A nanobody against a cyanobacterial diphosphokinase

The starting design was a 112-residue nanobody, modelled against a largely helical surface of 2-amino-4-hydroxy-6-hydroxymethyldihydropteridine diphosphokinase from Cyanophyceae. All structures and binding effects described here were computed rather than measured, and may be mistaken.

Target sequence: MAILERTDWTAIAVALGSNLGNRVKHLQQAIAQLAALSSIRRLQVSPVYQTPPVGPPQPDYYNACAIAETCLAPHDLLQQLQAIEAAAGRERLQHWGPRTLDLDLLLYGDRQIQTPDLTVPHPYLTQRAFVLIPLAAIAPDWVEPVTGEAIATLAQRLDSTGIERLGSMEALAESP

Starting nanobody sequence: EVQLVESGGGLVQAGGSLRLSCVASGITIRGRLLAWYRQPPGNERDWVATILGDIILYADSVKGRFTVSRDNAKNTLYLQMNSLEPEDTATYYCWDLREQIWGQGTLVTVSS

Backbone model:
Amino acid sequence: MAILERTDWTAIAVALGSNLGNRVKHLQQAIAQLAALSSIRRLQVSPVYQTPPVGPPQPDYYNACAIAETCLAPHDLLQQLQAIEAAAGRERLQHWGPRTLDLDLLLYGDRQIQTPDLTVPHPYLTQRAFVLIPLAAIAPDWVEPVTGEAIATLAQRLDSTGIERLGSMEALAESP
Amino acid sequence: EVQLVESGGGLVQAGGSLRLSCVASGITIRGRLLAWYRQPPGNERDWVATILGDIILYADSVKGRFTVSRDNAKNTLYLQMNSLEPEDTATYYCWDLREQIWGQGTLVTVSS
Repeated sequence: MAILERTDWTAIAVALGSNLGNRVKHLQQAIAQLAALSSIRRLQVSPVYQTPPVGPPQPDYYNACAIAETCLAPHDLLQQLQAIEAAAGRERLQHWGPRTLDLDLLLYGDRQIQTPDLTVPHPYLTQRAFVLIPLAAIAPDWVEPVTGEAIATLAQRLDSTGIERLGSMEALAESP
Repeated sequence: EVQLVESGGGLVQAGGSLRLSCVASGITIRGRLLAWYRQPPGNERDWVATILGDIILYADSVKGRFTVSRDNAKNTLYLQMNSLEPEDTATYYCWDLREQIWGQGTLVTVSS
């Protein structure tokens, strides 16, 4: 039965990152896959940003955020995000090393979730300019449930040195 | 005003082909994330295909039979449907991510 009785749609935020291979293409692929899920609606995507890497020498990241609504429970959503990462050929040879694609669940409604395999809000959300800046571009007024503060306010506190806005996903897709 | 207008639907026998068009106005479709959905009679809309730049994804049920293409000069998205089956009967919609808008749909009926 393809018809679902679910009427419970929960607002979510997801971070996307890539610094290996064709970085734009990996982000575009992830967004296209998210948009294709019947369990995702109202998908909106931030501009793409170029950001310095953390850890060993490696290429700059391209980062973006997406917001949407989902009818999936948090762990089912995590499984879908992990499937999208796997389809991109995730490669992690060392902690903080180059990555084909990262998808991180940032927020799931106003819930605080702590299980062995999932922490929401994401543990470093309020400390990462490369997450908060793109997120503030599309969800400035959303409230982060641990601090009680708006995303735009949290983003303003962080040092954005080295973070460069590259353009919308669509503008980058127009390139020959 | 942003508008999407689908056309090309009709009655076709099983095994046949149709090409659907989605003409956009008020936006330029180049590079945009656009999708085809379908709504079988009495059912919810099902995802069919998505295009973003040169990335194209298809639902498993249509893979190999349907092809999405885009003509930027005509500001038109196409869905070429081959080897049609009765279960492909539906109203077909195009959708634009950025504006969150749907077209009015075009009906495809596949007779057995």

Residues were numbered sequentially along each chain, without an antibody numbering scheme. The nanobody's CDR2 lay along the target helix spanning K25 to A36, which was also touched by L33 of CDR1 and by framework residues Y37 and W47. CDR3 reached the target loop bearing R42 and L43. The binder's R30, R32 and R98 faced E170 and E174, on an acidic helix near the target's C terminus. Each variant was made from and compared with the best design so far, termed the working design.

In the variant with I to E at position 55, the predicted interaction with the target was greatly weakened. I55 had rested against target K25, Q28 and Q29, whereas the variant could not be placed reliably. Although glutamate might pair with lysine, the site seemed to depend more on nonpolar packing along these side chains.

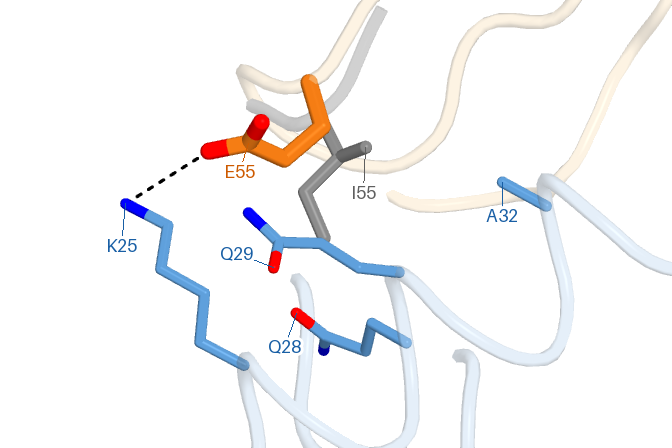
I to E at position 55, with the old side chain in gray, the new one in orange and target K25, Q28, Q29 and A32 in blue. In every panel, a dashed line is a polar contact in that particular model; the text counts only contacts that most of the models share.

Mutating R to Q at position 98 brought a large loss in predicted affinity. R98, in CDR3, had formed a salt bridge with target E170. Glutamine is shorter and neutral, and losing that charge pair may explain why no dependable binding arrangement emerged.

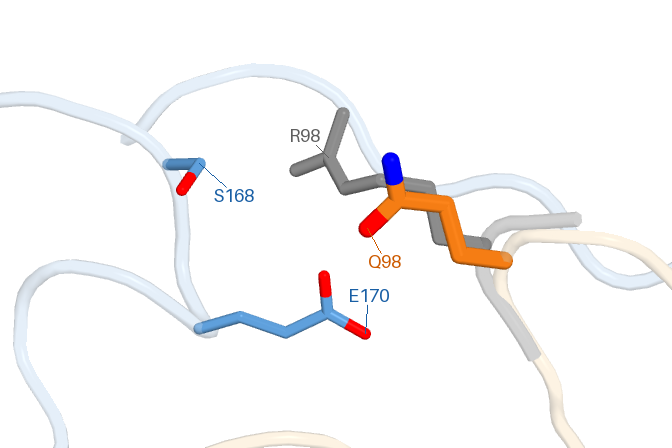
R to Q at position 98, beside target S168 and E170.

When I to L at position 55 was modelled, it appeared to impair binding severely. The packing against target K25, Q28 and Q29 gave way to an uncertain placement. Leucine matches isoleucine in size and hydrophobicity but branches farther from the backbone, suggesting that shape mattered here.

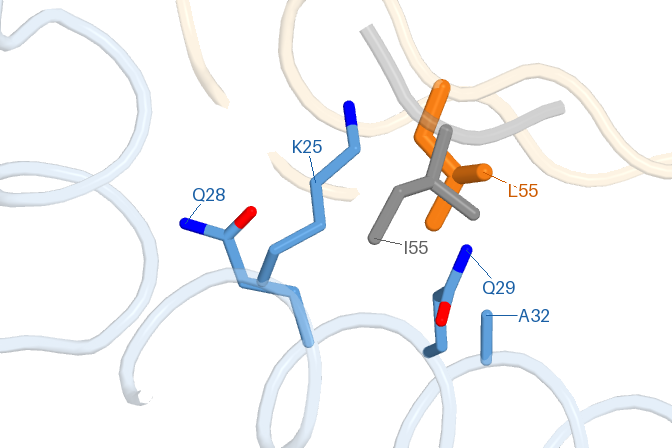
I to L at position 55, with target K25, Q28, Q29 and A32.

Combining T to S at position 50 with L to D at position 97 produced a large predicted impairment. Binder T50 had touched target A32, and L97 had touched target L43; the variant's contacts were indeterminate. Both mutations removed nonpolar surface, and aspartate brought charge toward a hydrophobic neighbour, but their effects could not be separated.

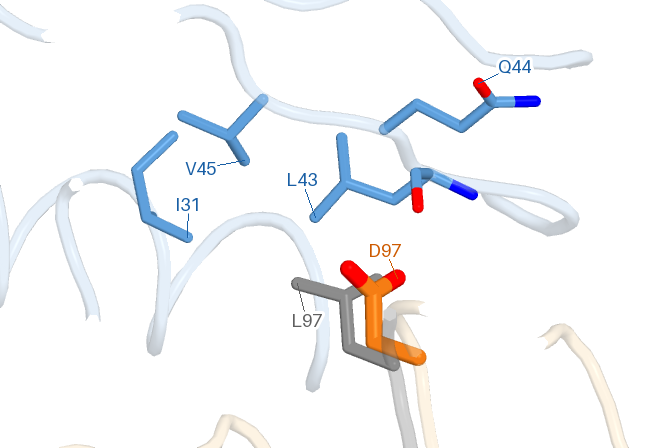
L to D at position 97, with target I31, L43, Q44 and V45.

Next to the working design, the variant with R to N at position 98 was predicted to bind far worse. No well-defined complex replaced the one in which R98 paired with target E170. Asparagine thus behaved like glutamine, supporting the inference that a neutral amide could not substitute for arginine's charge and reach.

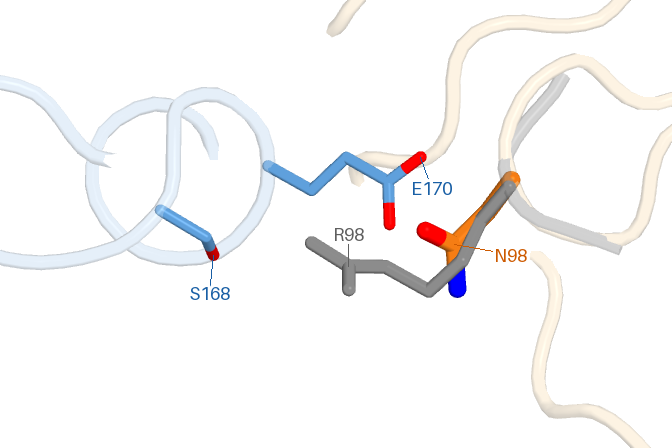
R to N at position 98, beside target S168 and E170.

With T to K at position 50 and R to S at position 98, computed binding deteriorated sharply. The nanobody's position became uncertain. Serine could not maintain the salt bridge to target E170, and lysine may have been too long or too charged for threonine's place against target A32. Since mutations at position 98 had been damaging alone, the lysine's contribution remained unknown.

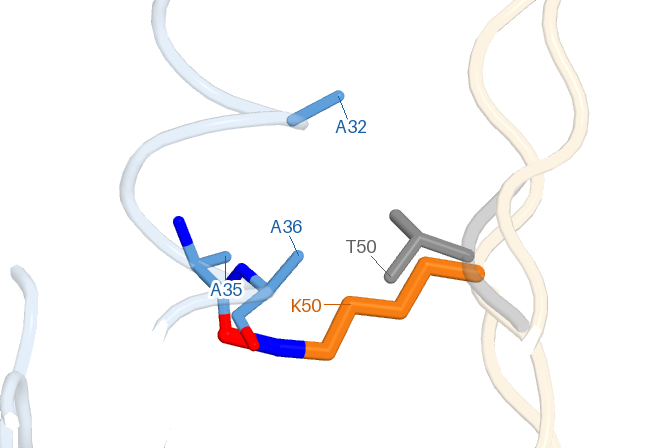
T to K at position 50, with target A32, A35 and A36.

In the variant with I to V at position 55 and L to F at position 97, the predicted interaction was strengthened. V55 retained contact with target K25 and Q29 but not Q28, while F97 lay against target A35 where leucine had met L43. Binder L52 took over from L33 in touching target I31. The hydrogen bond from binder Y37 to the target's A35 backbone disappeared, as did the salt bridge from binder D54 to target K25. Valine preserves isoleucine's branching and phenylalanine offers a broader nonpolar face, so the fit may have improved, although neither mutation could be credited alone. Both were carried into the working design.

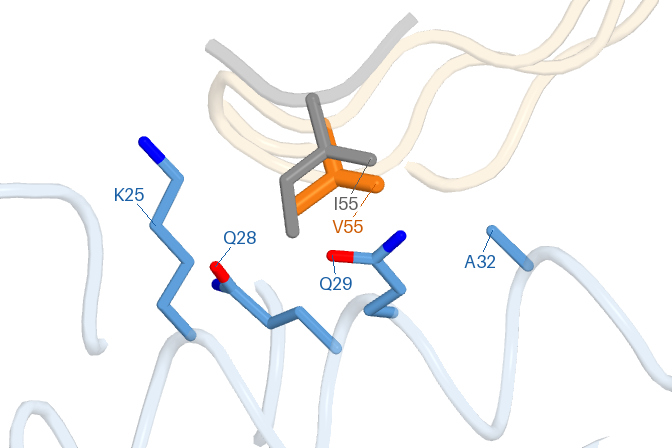
I to V at position 55, with target K25, Q28, Q29 and A32.

The pairing of V to L at position 55 and L to M at position 57 showed a large loss in predicted affinity. V55 had contacted target K25 and Q29, and L57 target A32 and Q33, but the variant had no clear placement. The result echoed the earlier leucine at position 55 and left the effect of the more flexible methionine unresolved.

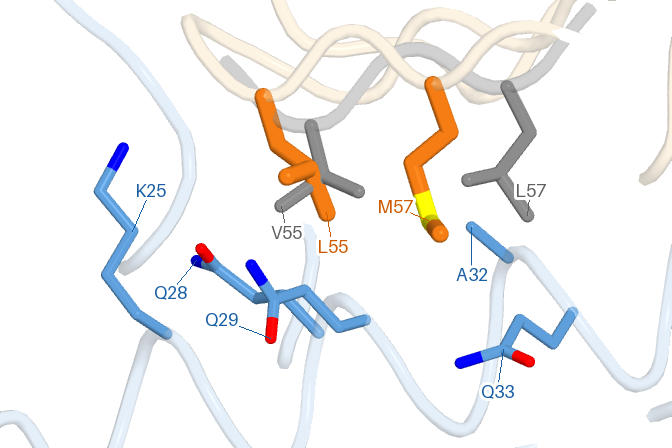
V to L at position 55 and L to M at position 57, with target K25, Q28, Q29, A32 and Q33.

Modelling V to A at position 55 indicated greatly impaired binding. No trustworthy arrangement was obtained, and alanine's methyl group was probably too small to reproduce valine's contact with target K25 and Q29. Taken together, the variants here suggested a need for a nonpolar side chain branched at the beta carbon.

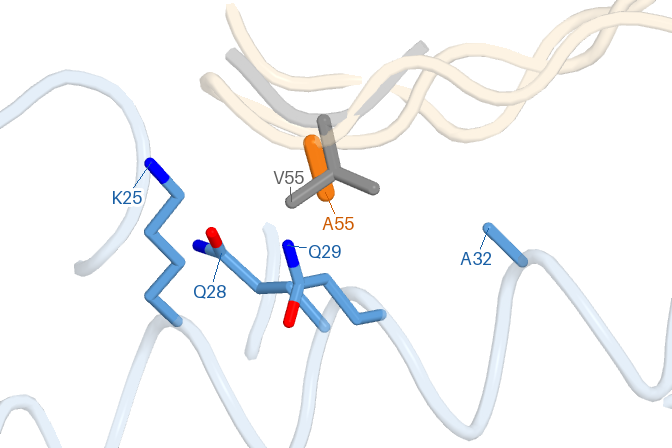
V to A at position 55, with target K25, Q28, Q29 and A32.

For G to R at position 31, the prediction was a severe impairment. This CDR1 glycine had only grazed target E170, and with arginine the complex became poorly defined. A positive charge might have suited the acidic helix, but the loop perhaps required glycine's small size or backbone freedom.

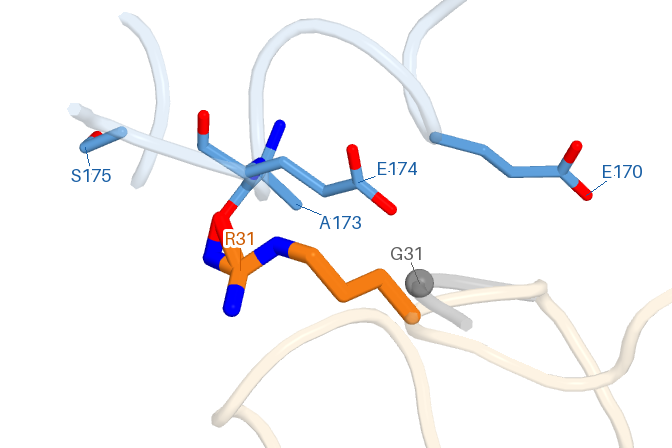
G to R at position 31, with target E170, A173, E174 and S175.

Compared with the working design, the variant with R to H at position 32 bound far worse in the model. R32 had leaned against target E170, whereas histidine's contacts could not be established. A shorter, mostly neutral ring was probably a poor replacement for a long, positive side chain beside glutamate.

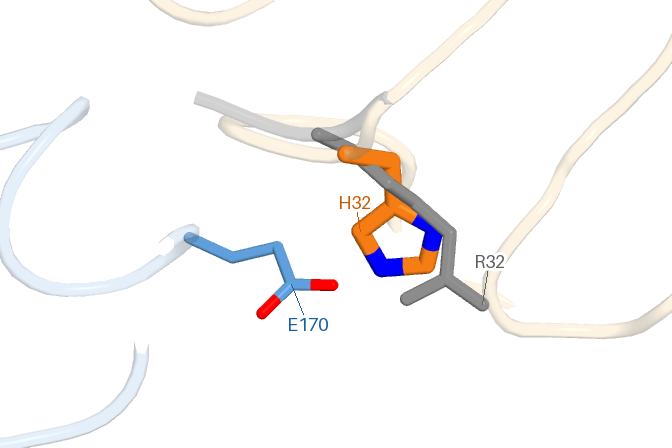
R to H at position 32, beside target E170.

With R to D at position 32, predicted binding deteriorated greatly. The arrangement that had held R32 against target E170 was no longer reliably recovered. Aspartate shortened the side chain and reversed its charge, which plausibly exchanged packing for repulsion.

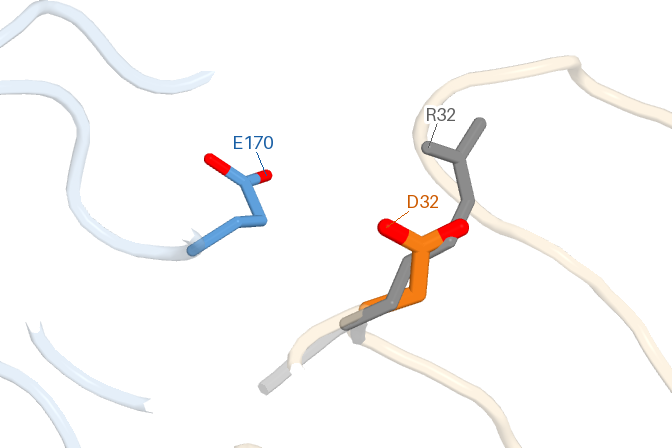
R to D at position 32, beside target E170.

In the variant with D to G at position 54, the modelled interaction was strengthened. D54 had already lost its salt bridge to target K25, and neither it nor the glycine made a persistent contact. Elsewhere, the backbone of binder L33 gained a hydrogen bond to target E170. Local contacts did not explain the improvement, though greater flexibility or the removal of a negative charge may have let the loops settle. The mutation joined the working design.

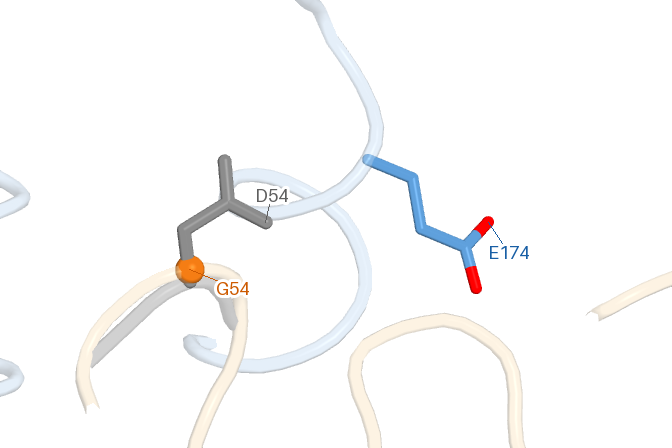
D to G at position 54, shown with target E174.

Mutating G to L at position 31 led to a large loss in computed affinity. Glycine had lightly brushed target E170, A173 and E174, while leucine settled against target A171. Its binder neighbours lost their hold: R30 its salt bridge to target E174, R32 its packing against E170, and L33 its backbone hydrogen bond to E170. Together with the arginine result, this suggested that bulk at position 31 disrupted the fit of CDR1.

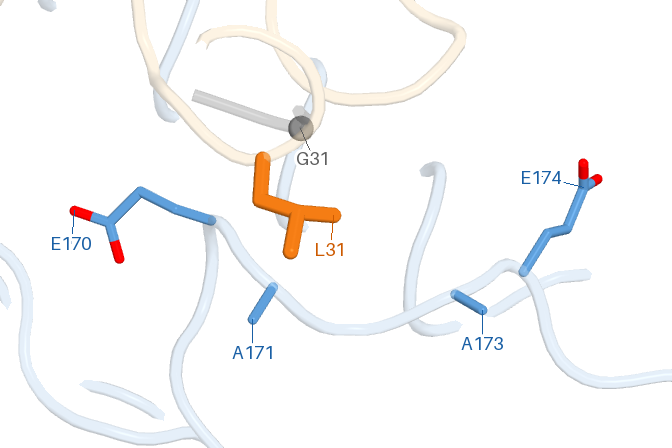
G to L at position 31, with target E170, A171, A173 and E174.

When R to L at position 32 was modelled, it appeared to impair binding. Leucine still lay against target E170, but the backbone hydrogen bond from binder L33 to that residue was lost. The penalty was milder than those seen with histidine and aspartate, perhaps because leucine imitated arginine's nonpolar stem while lacking its charge.

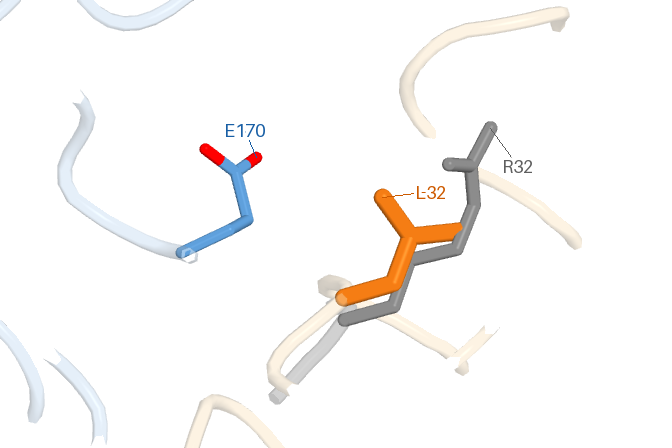
R to L at position 32, beside target E170.

L to K at position 52 amounted to a large predicted impairment. L52 had nestled among target Q28, I31 and M169, and the variant could not be positioned with any certainty. Lysine would bring a charge into this largely nonpolar site between the helices, probably at a considerable cost in lost hydration.

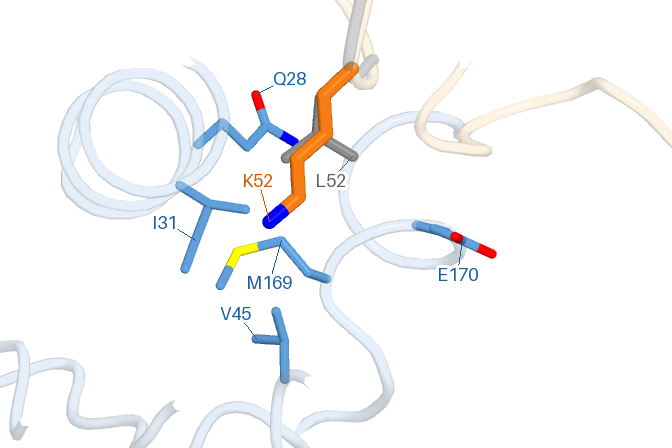
L to K at position 52, laid onto the earlier design's pose, with target Q28, I31, V45, M169 and E170.

Relative to the working design, the variant with Q to E at position 100 was predicted to bind far better. Q100 had rested against target R42, and E100 kept that contact while adding a salt bridge to the same residue. Because the two side chains are nearly identical in shape, the gain most likely came from charge complementarity. The mutation was retained.

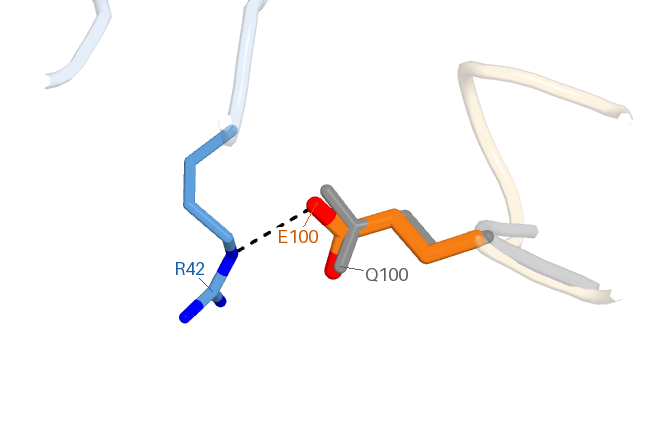
Q to E at position 100, beside target R42.

That variant was the best design overall, with a confidently modelled interface and far better predicted binding than the starting nanobody. It carried D to G at position 54, I to V at position 55, L to F at position 97 and Q to E at position 100.

Final nanobody sequence: EVQLVESGGGLVQAGGSLRLSCVASGITIRGRLLAWYRQPPGNERDWVATILGGVILYADSVKGRFTVSRDNAKNTLYLQMNSLEPEDTATYYCWDFREEIWGQGTLVTVSS

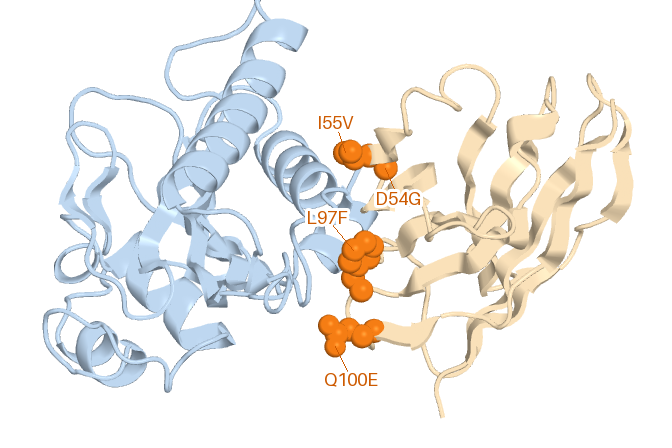
The final complex, with the target in pale blue, the binder in pale orange and the side chains that differ from the start as orange spheres.

Overall, the predictions favored a closely fitted, mostly nonpolar surface against the target helix from Q28 to A36. In the final complex this comprised binder L33, W47, T50, L52, V55, L57 and F97, with L52 also reaching target M169 and E170. Position 55 suited beta-branched valine or isoleucine, and position 52 suited leucine over lysine. Phenylalanine at position 97 was supported only in combination with V55, while glycine was preferred to aspartate at position 54 despite making no lasting contact.

Around this surface, the predictions favored complementary charges: binder E100 against target R42, and binder R30, R32 and R98 against target E170 and E174. Glycine at position 31 appeared to let CDR1 approach closely, with the backbones of G31 and L33 hydrogen bonding to target E174 and E170, respectively. The changes to avoid, on this computed evidence, were bulk at position 31, loss of arginine at position 32 or 98, a positive charge at position 52, and a charged, very small or differently branched side chain at position 55.